# A minibinder for a bacterial nucleotidyltransferase domain-containing protein

The target is a bacterial nucleotidyltransferase domain-containing protein, possibly a single domain of it.

Target sequence: MTMLIQVDEHLATQEITPELLDYIVQKIVREINPQKIILFGSRARGDFRPDSDIDLFIVYDGEEPNRTVLRRLGHLLWGYPFGVDMIVNKPEQVRQNLEGRNPLYLYHIFQDGMVLYERR

Starting binder: MKKFKINEEQLKEFFDFLLYLASKSGASEAEVDNWTKWAIRIDAEDLDDEEDLEYFEYNLRIMLRYFLKDNGIDEDDFDFDRAIELAKKARKQ

Here is the predicted structure of the unmutated complex.
């Protein structure tokens, strides 16, 4: 039995443009109301290949477990022609990893990253 | 928040594994130590629960890819399954 799956036609593209990124950001904001979204990795540094994944770091200050939030976002964004990886953290986790000098946080996310969204 | 315990012998094994791979590229022991400690702090409360395990492994693979990039290590030369198993052991009592 084949079920119809709702496809977001705005996401049905291989071309990763600023417009696609903005659309993805708005979709995440509507779904989980995050505190901040940061693009990191090769697309933030500018040394990406056309098939490089979109790497997003999401600061979520709500009540749900981060794994539940990741599943909701994956349901919205996985399975399209572009690849996207997402790290979801509470604000306290961000502070702990920066204080602990985690190289992923210090250099790739907060030094080289590009803030795409920040709640006022 | 529930405090989990770290198996120090397994933590050392995981650190030695990452350090060996990174030593070929000249990484500092302090930098590898930070990657090692981050890997076991990934937010997962119960490694026996399937959803928590999947979440832990997903985040650990992202972290390891960045570790490999920082050290110039080819992903094809890296044993992700071994690294994941070592990290899971390090989180056990």
């Amino acid at each position: 039995m084949t079920m119809l799956i709702q496809v977001d036609e705005h996401l049905a593209t291989q071309e990763i443009t600023p417009e696609l990124l903005d659309y993805i950001v708005q979709k995440i904001v509507r779904e989980i109301n995050p505190q901040k979204i940061i693009l990191f990795g090769s697309r933030a540094r500018g040394d990406f290949r056309p098939d490089s994944d979109i790497d997003l770091f999401i600061v979520y200050d709500g009540e749900e477990p981060n794994r539940t939030v990741l599943r909701r976002l994956g349901h919205l964004l996985w399975g399209y022609p572009f690849g996207v990886d997402m790290i979801v953290n509470k604000p306290e986790q961000v502070r702990q990893n920066l204080e602990g000098r985690n190289p992923l946080y210090l250099y790739h996310i907060f030094q080289d990253g590009m803030v795409l969204y920040e709640r006022r | 928040m529930k405090k989990f315990k770290i198996n120090e012998e397994q933590l050392k094994e995981f650190f030695d594994f990452l350090l060996y791979l990174a030593s070929k590229s000249g990484a500092s022991e302090a930098e590898v130590d930070n990657w090692t400690k981050w890997a076991i702090r990934i937010d997962a409360e119960d490694l026996d629960d399937e959803e928590d395990l999947e979440y832990f492994e997903y985040n650990l693979r992202i972290m390891l890819r960045y570790f490999l990039k920082d050290n110039g290590i080819d992903e094809d030369d890296f044993d992700f399954d071994r690294a994941i198993e070592l990290a899971k052991k390090a989180r056990k009592q």

All structures and binding effects described here are predicted by computation, and none has been measured.

## The binder's loop and third helix

Asp43, in a binder loop, hydrogen-bonds to the target's Asn66, so what happens when it becomes Val? Predicted affinity decreases sharply. Val43 finds no lasting partner on the target, and its hydrocarbon side chain cannot make the hydrogen bond, which probably accounts for the loss.

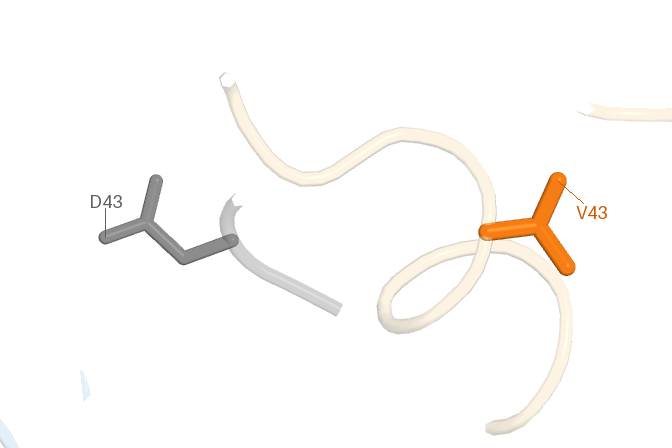
Asp43 to Val, with the old binder laid onto the new pose and the old side chain gray and the new orange; target residues, blue in close-ups, are too distant to appear. These views use one predicted model apiece and draw its polar contacts as dashes; the text follows the consensus of the predictions, so the two can differ.

Ile62, on the binder's third helix, rests against Asp85 and Ile87 on a target strand. What does Ile62 to Val do? It is predicted to weaken binding greatly. Val touches the same residues, while the binder's Arg65 gains a salt bridge to target Asp55 and its Asp43 loses the hydrogen bond. Being one carbon shorter, Val may fill the space less snugly.

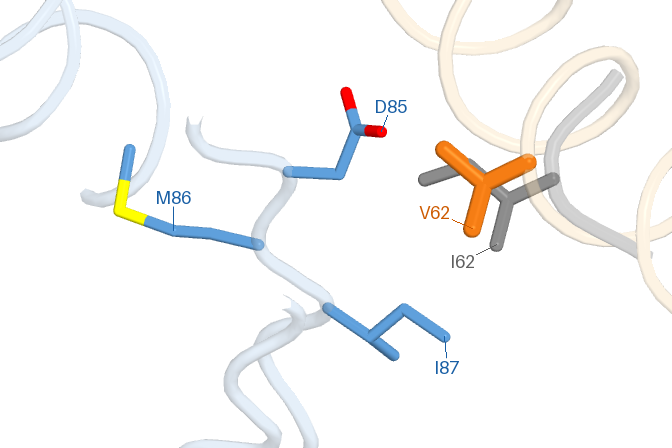
Ile62 to Val, with target Asp85, Met86 and Ile87.

On the same helix, Asn59 only grazes target Ile87. Does Asn59 to Glu make a difference? Predicted affinity is essentially unchanged, and the parent sequence, the best design so far, is kept. Glu brushes target Ile87 and Val88, apparently too lightly for its charge to matter.

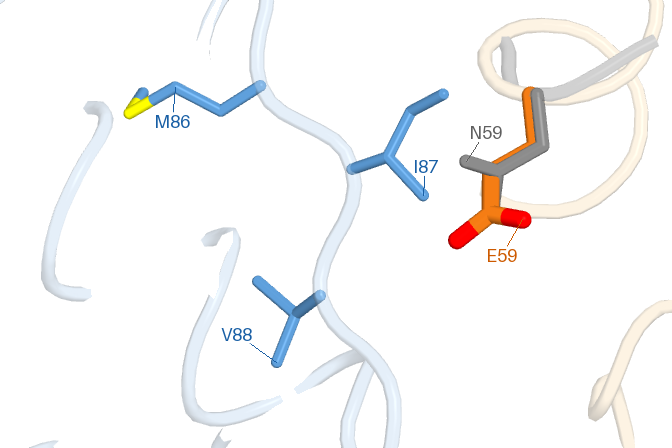
Asn59 to Glu, with target Met86, Ile87 and Val88.

## Aromatic contacts with the target's loops and helices

The binder's Tyr66, also on the third helix, lies against target Phe40, Gly41, Leu104 and His108 and hydrogen-bonds to target Asp55. How does Tyr66 to Ser fare? This mutant is far inferior by the score. It cannot be placed reliably on the target, so its contacts are unknown. Ser offers a hydroxyl, but presumably lacks the bulk and reach to fill the site.

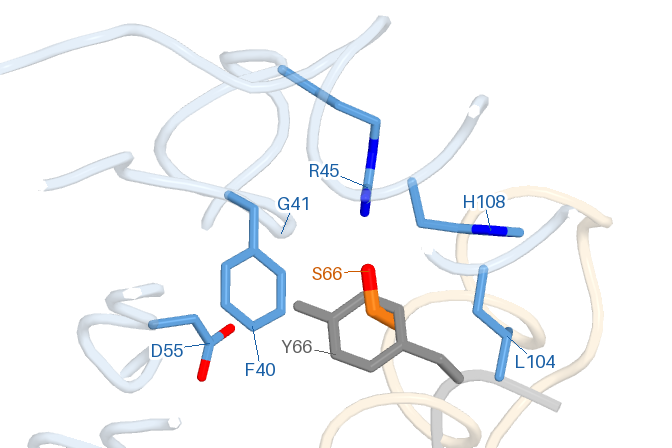
Tyr66 to Ser, with target Phe40, Gly41, Arg45, Asp55, Leu104 and His108.

And Tyr66 to Phe, which keeps the ring in that site and removes the hydroxyl? The substitution is predicted to weaken binding. Phe retains the ring's neighbors and touches target Asp55, but cannot hydrogen-bond to it. The binder's Arg65 now pairs with that Asp, while its Trp35 leaves target Leu104 and its Asp43 loses the hydrogen bond. The hydroxyl seems to contribute something the ring alone cannot.

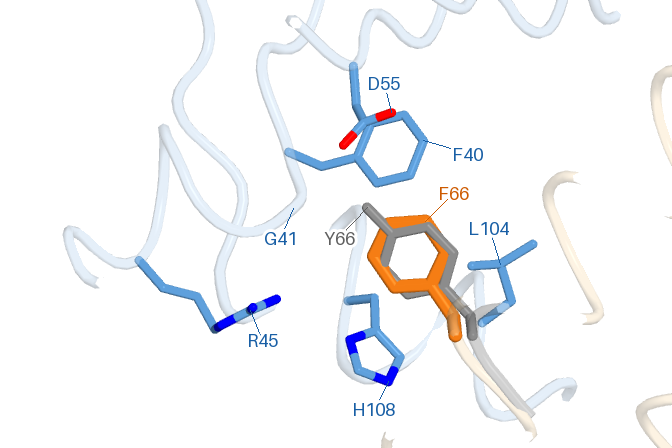
Tyr66 to Phe, with target Phe40, Gly41, Arg45, Asp55, Leu104 and His108.

Trp38, on the binder's second helix, leans on target Asn102 and Tyr105. What follows from Trp38 to Asn? The complex is predicted to be strongly destabilized. Asn makes only glancing contact with target Gln96, and the binder's Trp35 parts from target Leu104. A small amide probably cannot replace the broad face of an indole ring.

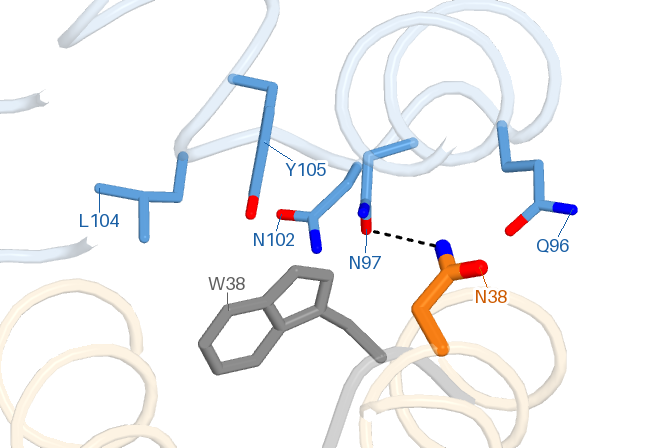
Trp38 to Asn, with target Gln96, Asn97, Asn102, Leu104 and Tyr105.

## Along the third helix and back to the loop

The binder's Glu51 forms a salt bridge with Arg71 on a target helix. What is the effect of Glu51 to Asp? Predicted affinity falls a long way, although the salt bridge survives. Elsewhere, the binder's Trp38 gains contact with target Pro103, its Arg65 pairs with target Asp55, and its Asp43 loses the hydrogen bond. The shorter side chain may tug the binder out of position, but the contacts do not clearly explain so large a loss.

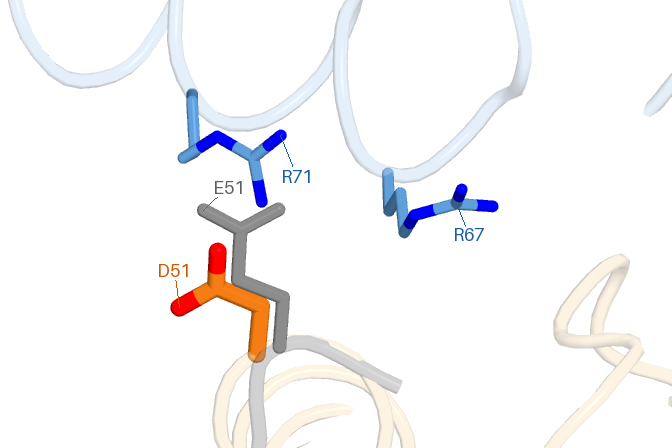
Glu51 to Asp, with target Arg67 and Arg71.

The binder's Arg65 makes a salt bridge with target Asp85. How does the complex respond to Arg65 to Pro? This substitution is predicted to impair binding severely. Pro has no stable target contact, and the binder shifts, with its Met63 meeting target Leu104 as its Trp35 leaves. The missing charge pair is a likely cause, and Pro may also distort the helix.

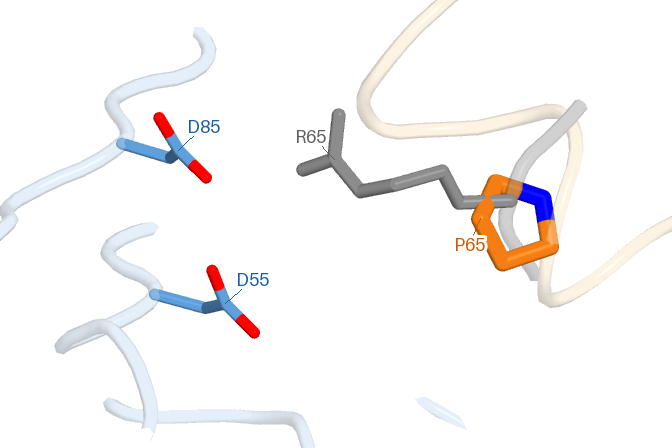
Arg65 to Pro, with target Asp55 and Asp85.

The binder's Tyr55 lies across Asn66, Arg67 and Leu70 of a target helix. Where does Tyr55 to Arg lead? The mutant is much inferior by the score. Arg touches the same residues, and the binder's Met63 reaches target Leu104. A flexible chain probably covers this surface less well than a flat ring, and its positive charge sits near target Arg67.

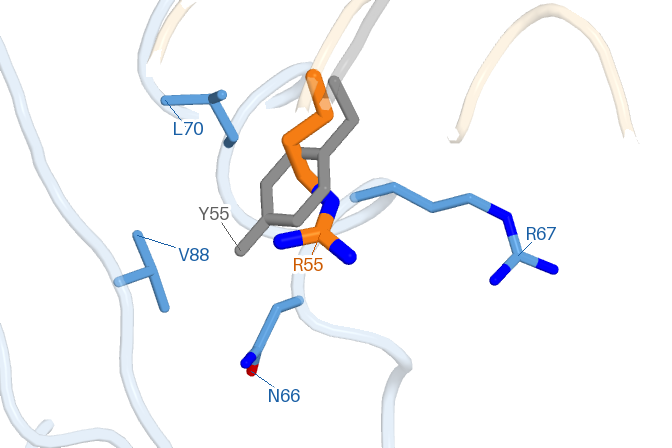
Tyr55 to Arg, with target Asn66, Arg67, Leu70 and Val88.

Back at the binder's Tyr66, whose hydroxyl bonds to target Asp55, what about a substitution to Lys? Predicted affinity drops steeply, and no dependable binding arrangement emerges. Lys could in principle pair with the Asp, but it lacks the ring that the surrounding residues appear to need.

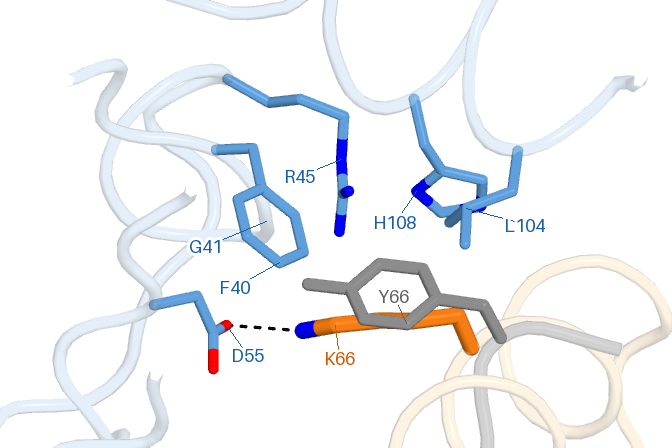
Tyr66 to Lys, with target Phe40, Gly41, Arg45, Asp55, Leu104 and His108.

What if the binder's Asp43, the partner of target Asn66, becomes the polar Thr? Binding is predicted to weaken greatly. Thr holds no lasting target contact; the binder's Ile42 meets target Tyr105, and its Glu51 loses the salt bridge. Since Val fares similarly, this loop position seems to need the carboxylate of Asp, or to dislike branching next to the backbone.

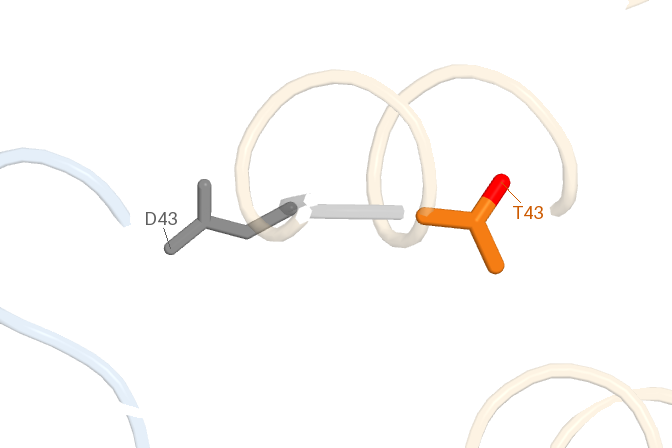
Asp43 to Thr, with the old binder laid onto the new pose and no target residue near enough to draw.

## The binder's first helix

Ala22, on the first helix, makes no persistent contact with the target. What does Ala22 to Val bring? It is predicted to strengthen binding, and this mutant becomes the parent sequence. Val does not engage the target either, so the contacts offer no explanation. It might improve the binder's internal packing, but that is conjecture.

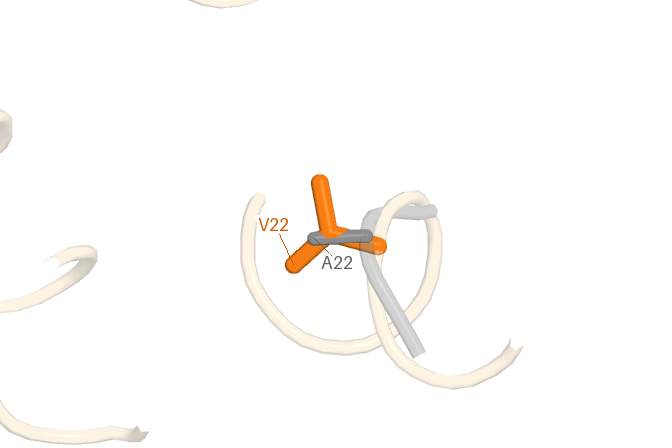
Ala22 to Val, with no target residue near enough to draw.

## The face of the third helix

With Val22 in place, how does Tyr66 to Phe fare, at the binder position that bonds to target Asp55? Here the predicted loss of affinity is large. The ring still meets target Phe40, Gly41, Leu104 and His108, but the Asp55 bond is gone. So are the hydrogen bonds from the binder's Asn34 to the target's Arg101 backbone and from its Tyr58 to target Asp85. In both backgrounds, the hydroxyl appears to help hold the wider interface in place.

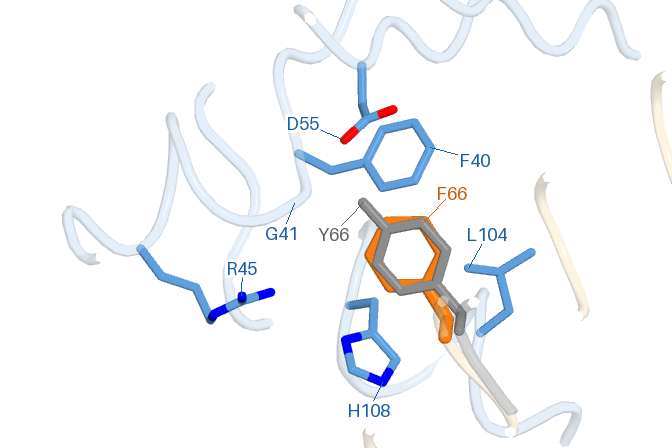
Tyr66 to Phe in the Val22 binder, with target Phe40, Gly41, Arg45, Asp55, Leu104 and His108.

Consider again the salt bridge between the binder's Arg65 and target Asp85. What does Arg65 to His do? It is predicted to destabilize the complex badly. His keeps no regular target contact, the binder moves, and its Asn34 loses the backbone hydrogen bond. His is shorter and mostly uncharged, so together with Pro it suggests that a long, positive side chain matters here.

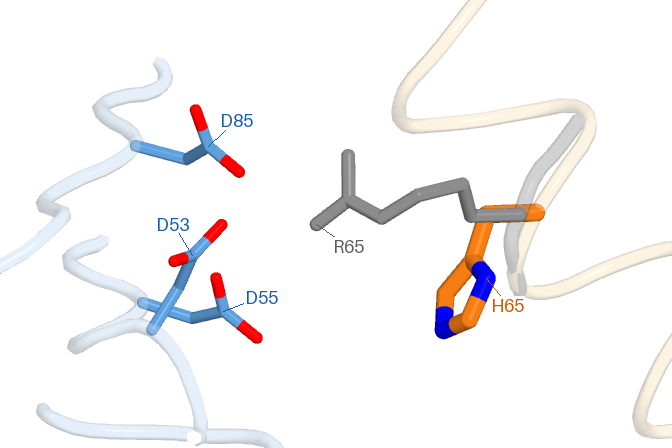
Arg65 to His, with target Asp53, Asp55 and Asp85.

The binder's Tyr55 has target Arg67 among its neighbors. Would Tyr55 to Glu, with its negative charge, help or hurt? The mutant is far inferior by the score. Glu touches target Asn66 and Arg67 but forms no salt bridge and gives up Leu70. The binder's Met63 reaches target Leu104, and its Asp43 loses the hydrogen bond. Neither charge seems to replace the ring.

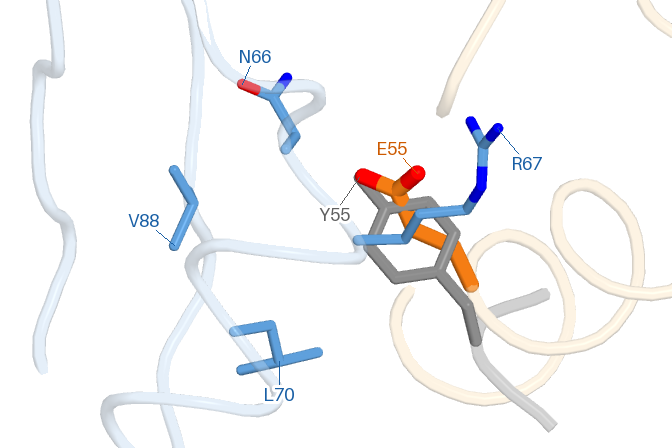
Tyr55 to Glu, with target Asn66, Arg67, Leu70 and Val88.

The binder's Asp70 sits against target His108 and hydrogen-bonds to it. What comes of Asp70 to Tyr? Binding is predicted to be heavily impaired. The mutant's placement is too uncertain for its contacts to be read, but a bulky ring may crowd a spot that suits a short hydrogen-bond acceptor.

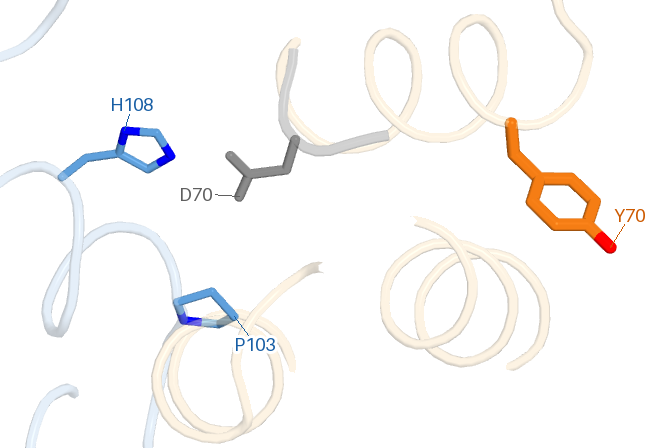
Asp70 to Tyr, with the mutant laid onto the earlier design's pose, beside target Pro103 and His108.

How about Tyr55 to Met, putting an uncharged, hydrophobic chain where the binder's ring meets target Asn66, Arg67 and Leu70? Predicted affinity decreases greatly. Met reaches the same residues, yet the binder settles in a different position. Hydrophobicity alone seems insufficient, which points to the ring's shape and rigidity.

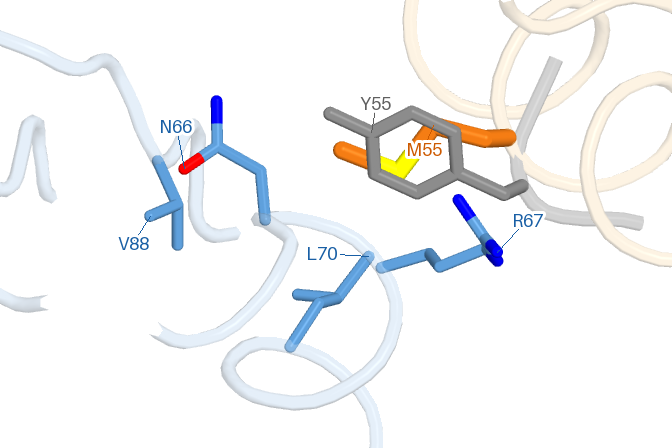
Tyr55 to Met, with target Asn66, Arg67, Leu70 and Val88.

And if the binder's Tyr55, spanning that same patch, becomes Ala? The complex is predicted to be much less stable. Ala touches only target Arg67, leaving Asn66 and Leu70 without its cover. Like Arg, Glu and Met, it suggests that this helix surface favors a broad aromatic side chain.

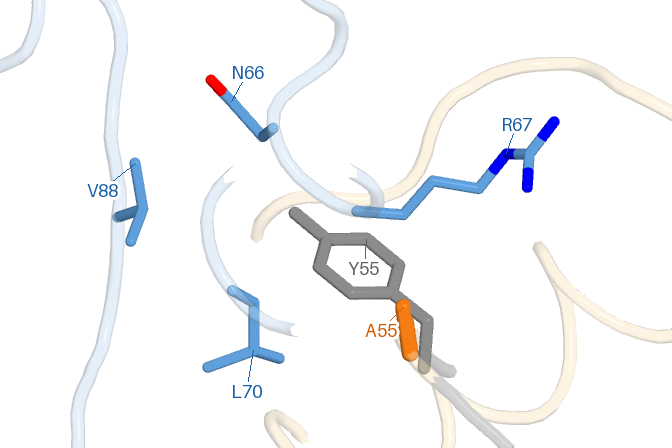
Tyr55 to Ala, with target Asn66, Arg67, Leu70 and Val88.

In the parent sequence, Met63 has no consistent contact with the target. What does Met63 to His change? It is predicted to improve binding, and the substitution is kept. His settles against target Leu104, which the binder's Trp35 releases, while its Trp38 gains contact with target Gln96 and a hydrogen bond to the Gly100 backbone. Met63 also reaches Leu104 in some poorer mutants, so the benefit may lie in the ring's fit or in the new contacts of Trp38.

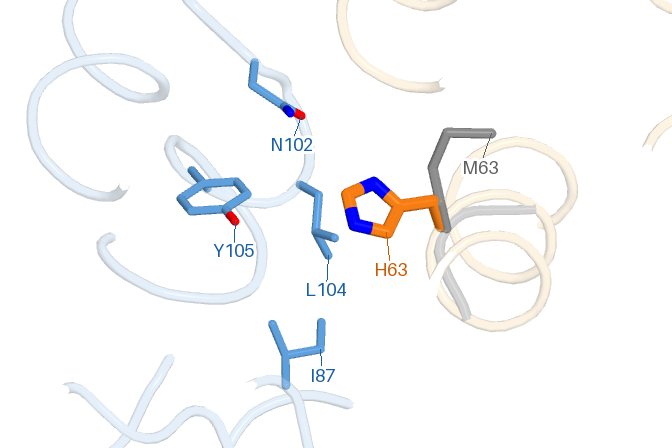
Met63 to His, with target Ile87, Asn102, Leu104 and Tyr105.

## The interface as a whole

The best design combines Ala22 to Val with Met63 to His. It is far superior to the starting binder by the score, and its interface is predicted with confidence.

Best sequence: MKKFKINEEQLKEFFDFLLYLVSKSGASEAEVDNWTKWAIRIDAEDLDDEEDLEYFEYNLRIHLRYFLKDNGIDEDDFDFDRAIELAKKARKQ

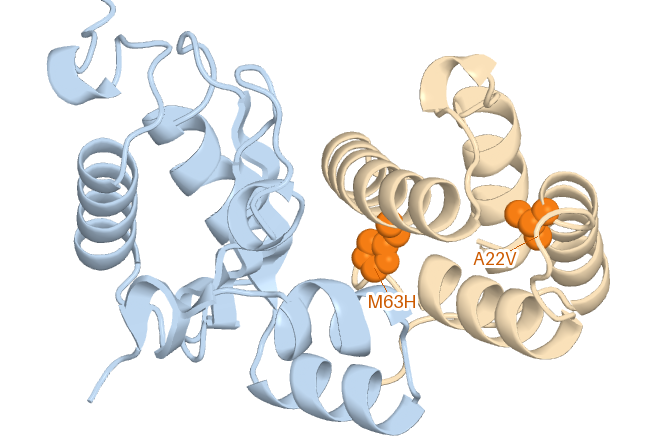
The whole final complex, with the target pale blue, the binder pale orange and the side chains that differ from the start as orange spheres.

So what does this target want? The predictions favor aromatic side chains on the binder: Tyr66 with its ring near target Phe40 and Leu104 and its hydroxyl on Asp55, Tyr55 across target Asn66, Arg67 and Leu70, and Trp38 against the loop around target Gly100 and Asn102. They prefer Ile to Val at binder position 62, His to Met at 63, and Val to Ala at 22, away from the interface.

They also favor polar partners of the right length: binder Arg65 for target Asp85, Glu51 for target Arg71, Asp43 for target Asn66, and Asp70 for target His108. The binder's Asn34, Trp35, Asp52 and Tyr58 also make contacts but are untested, while position 59 tolerates Glu.

The predictions argue against replacing the tested aromatic rings, shortening or removing the charged partners, and adding bulk at binder position 70. Even conservative substitutions deserve caution, since Ile62 to Val, Glu51 to Asp and Tyr66 to Phe all keep their neighbors and still lower predicted affinity.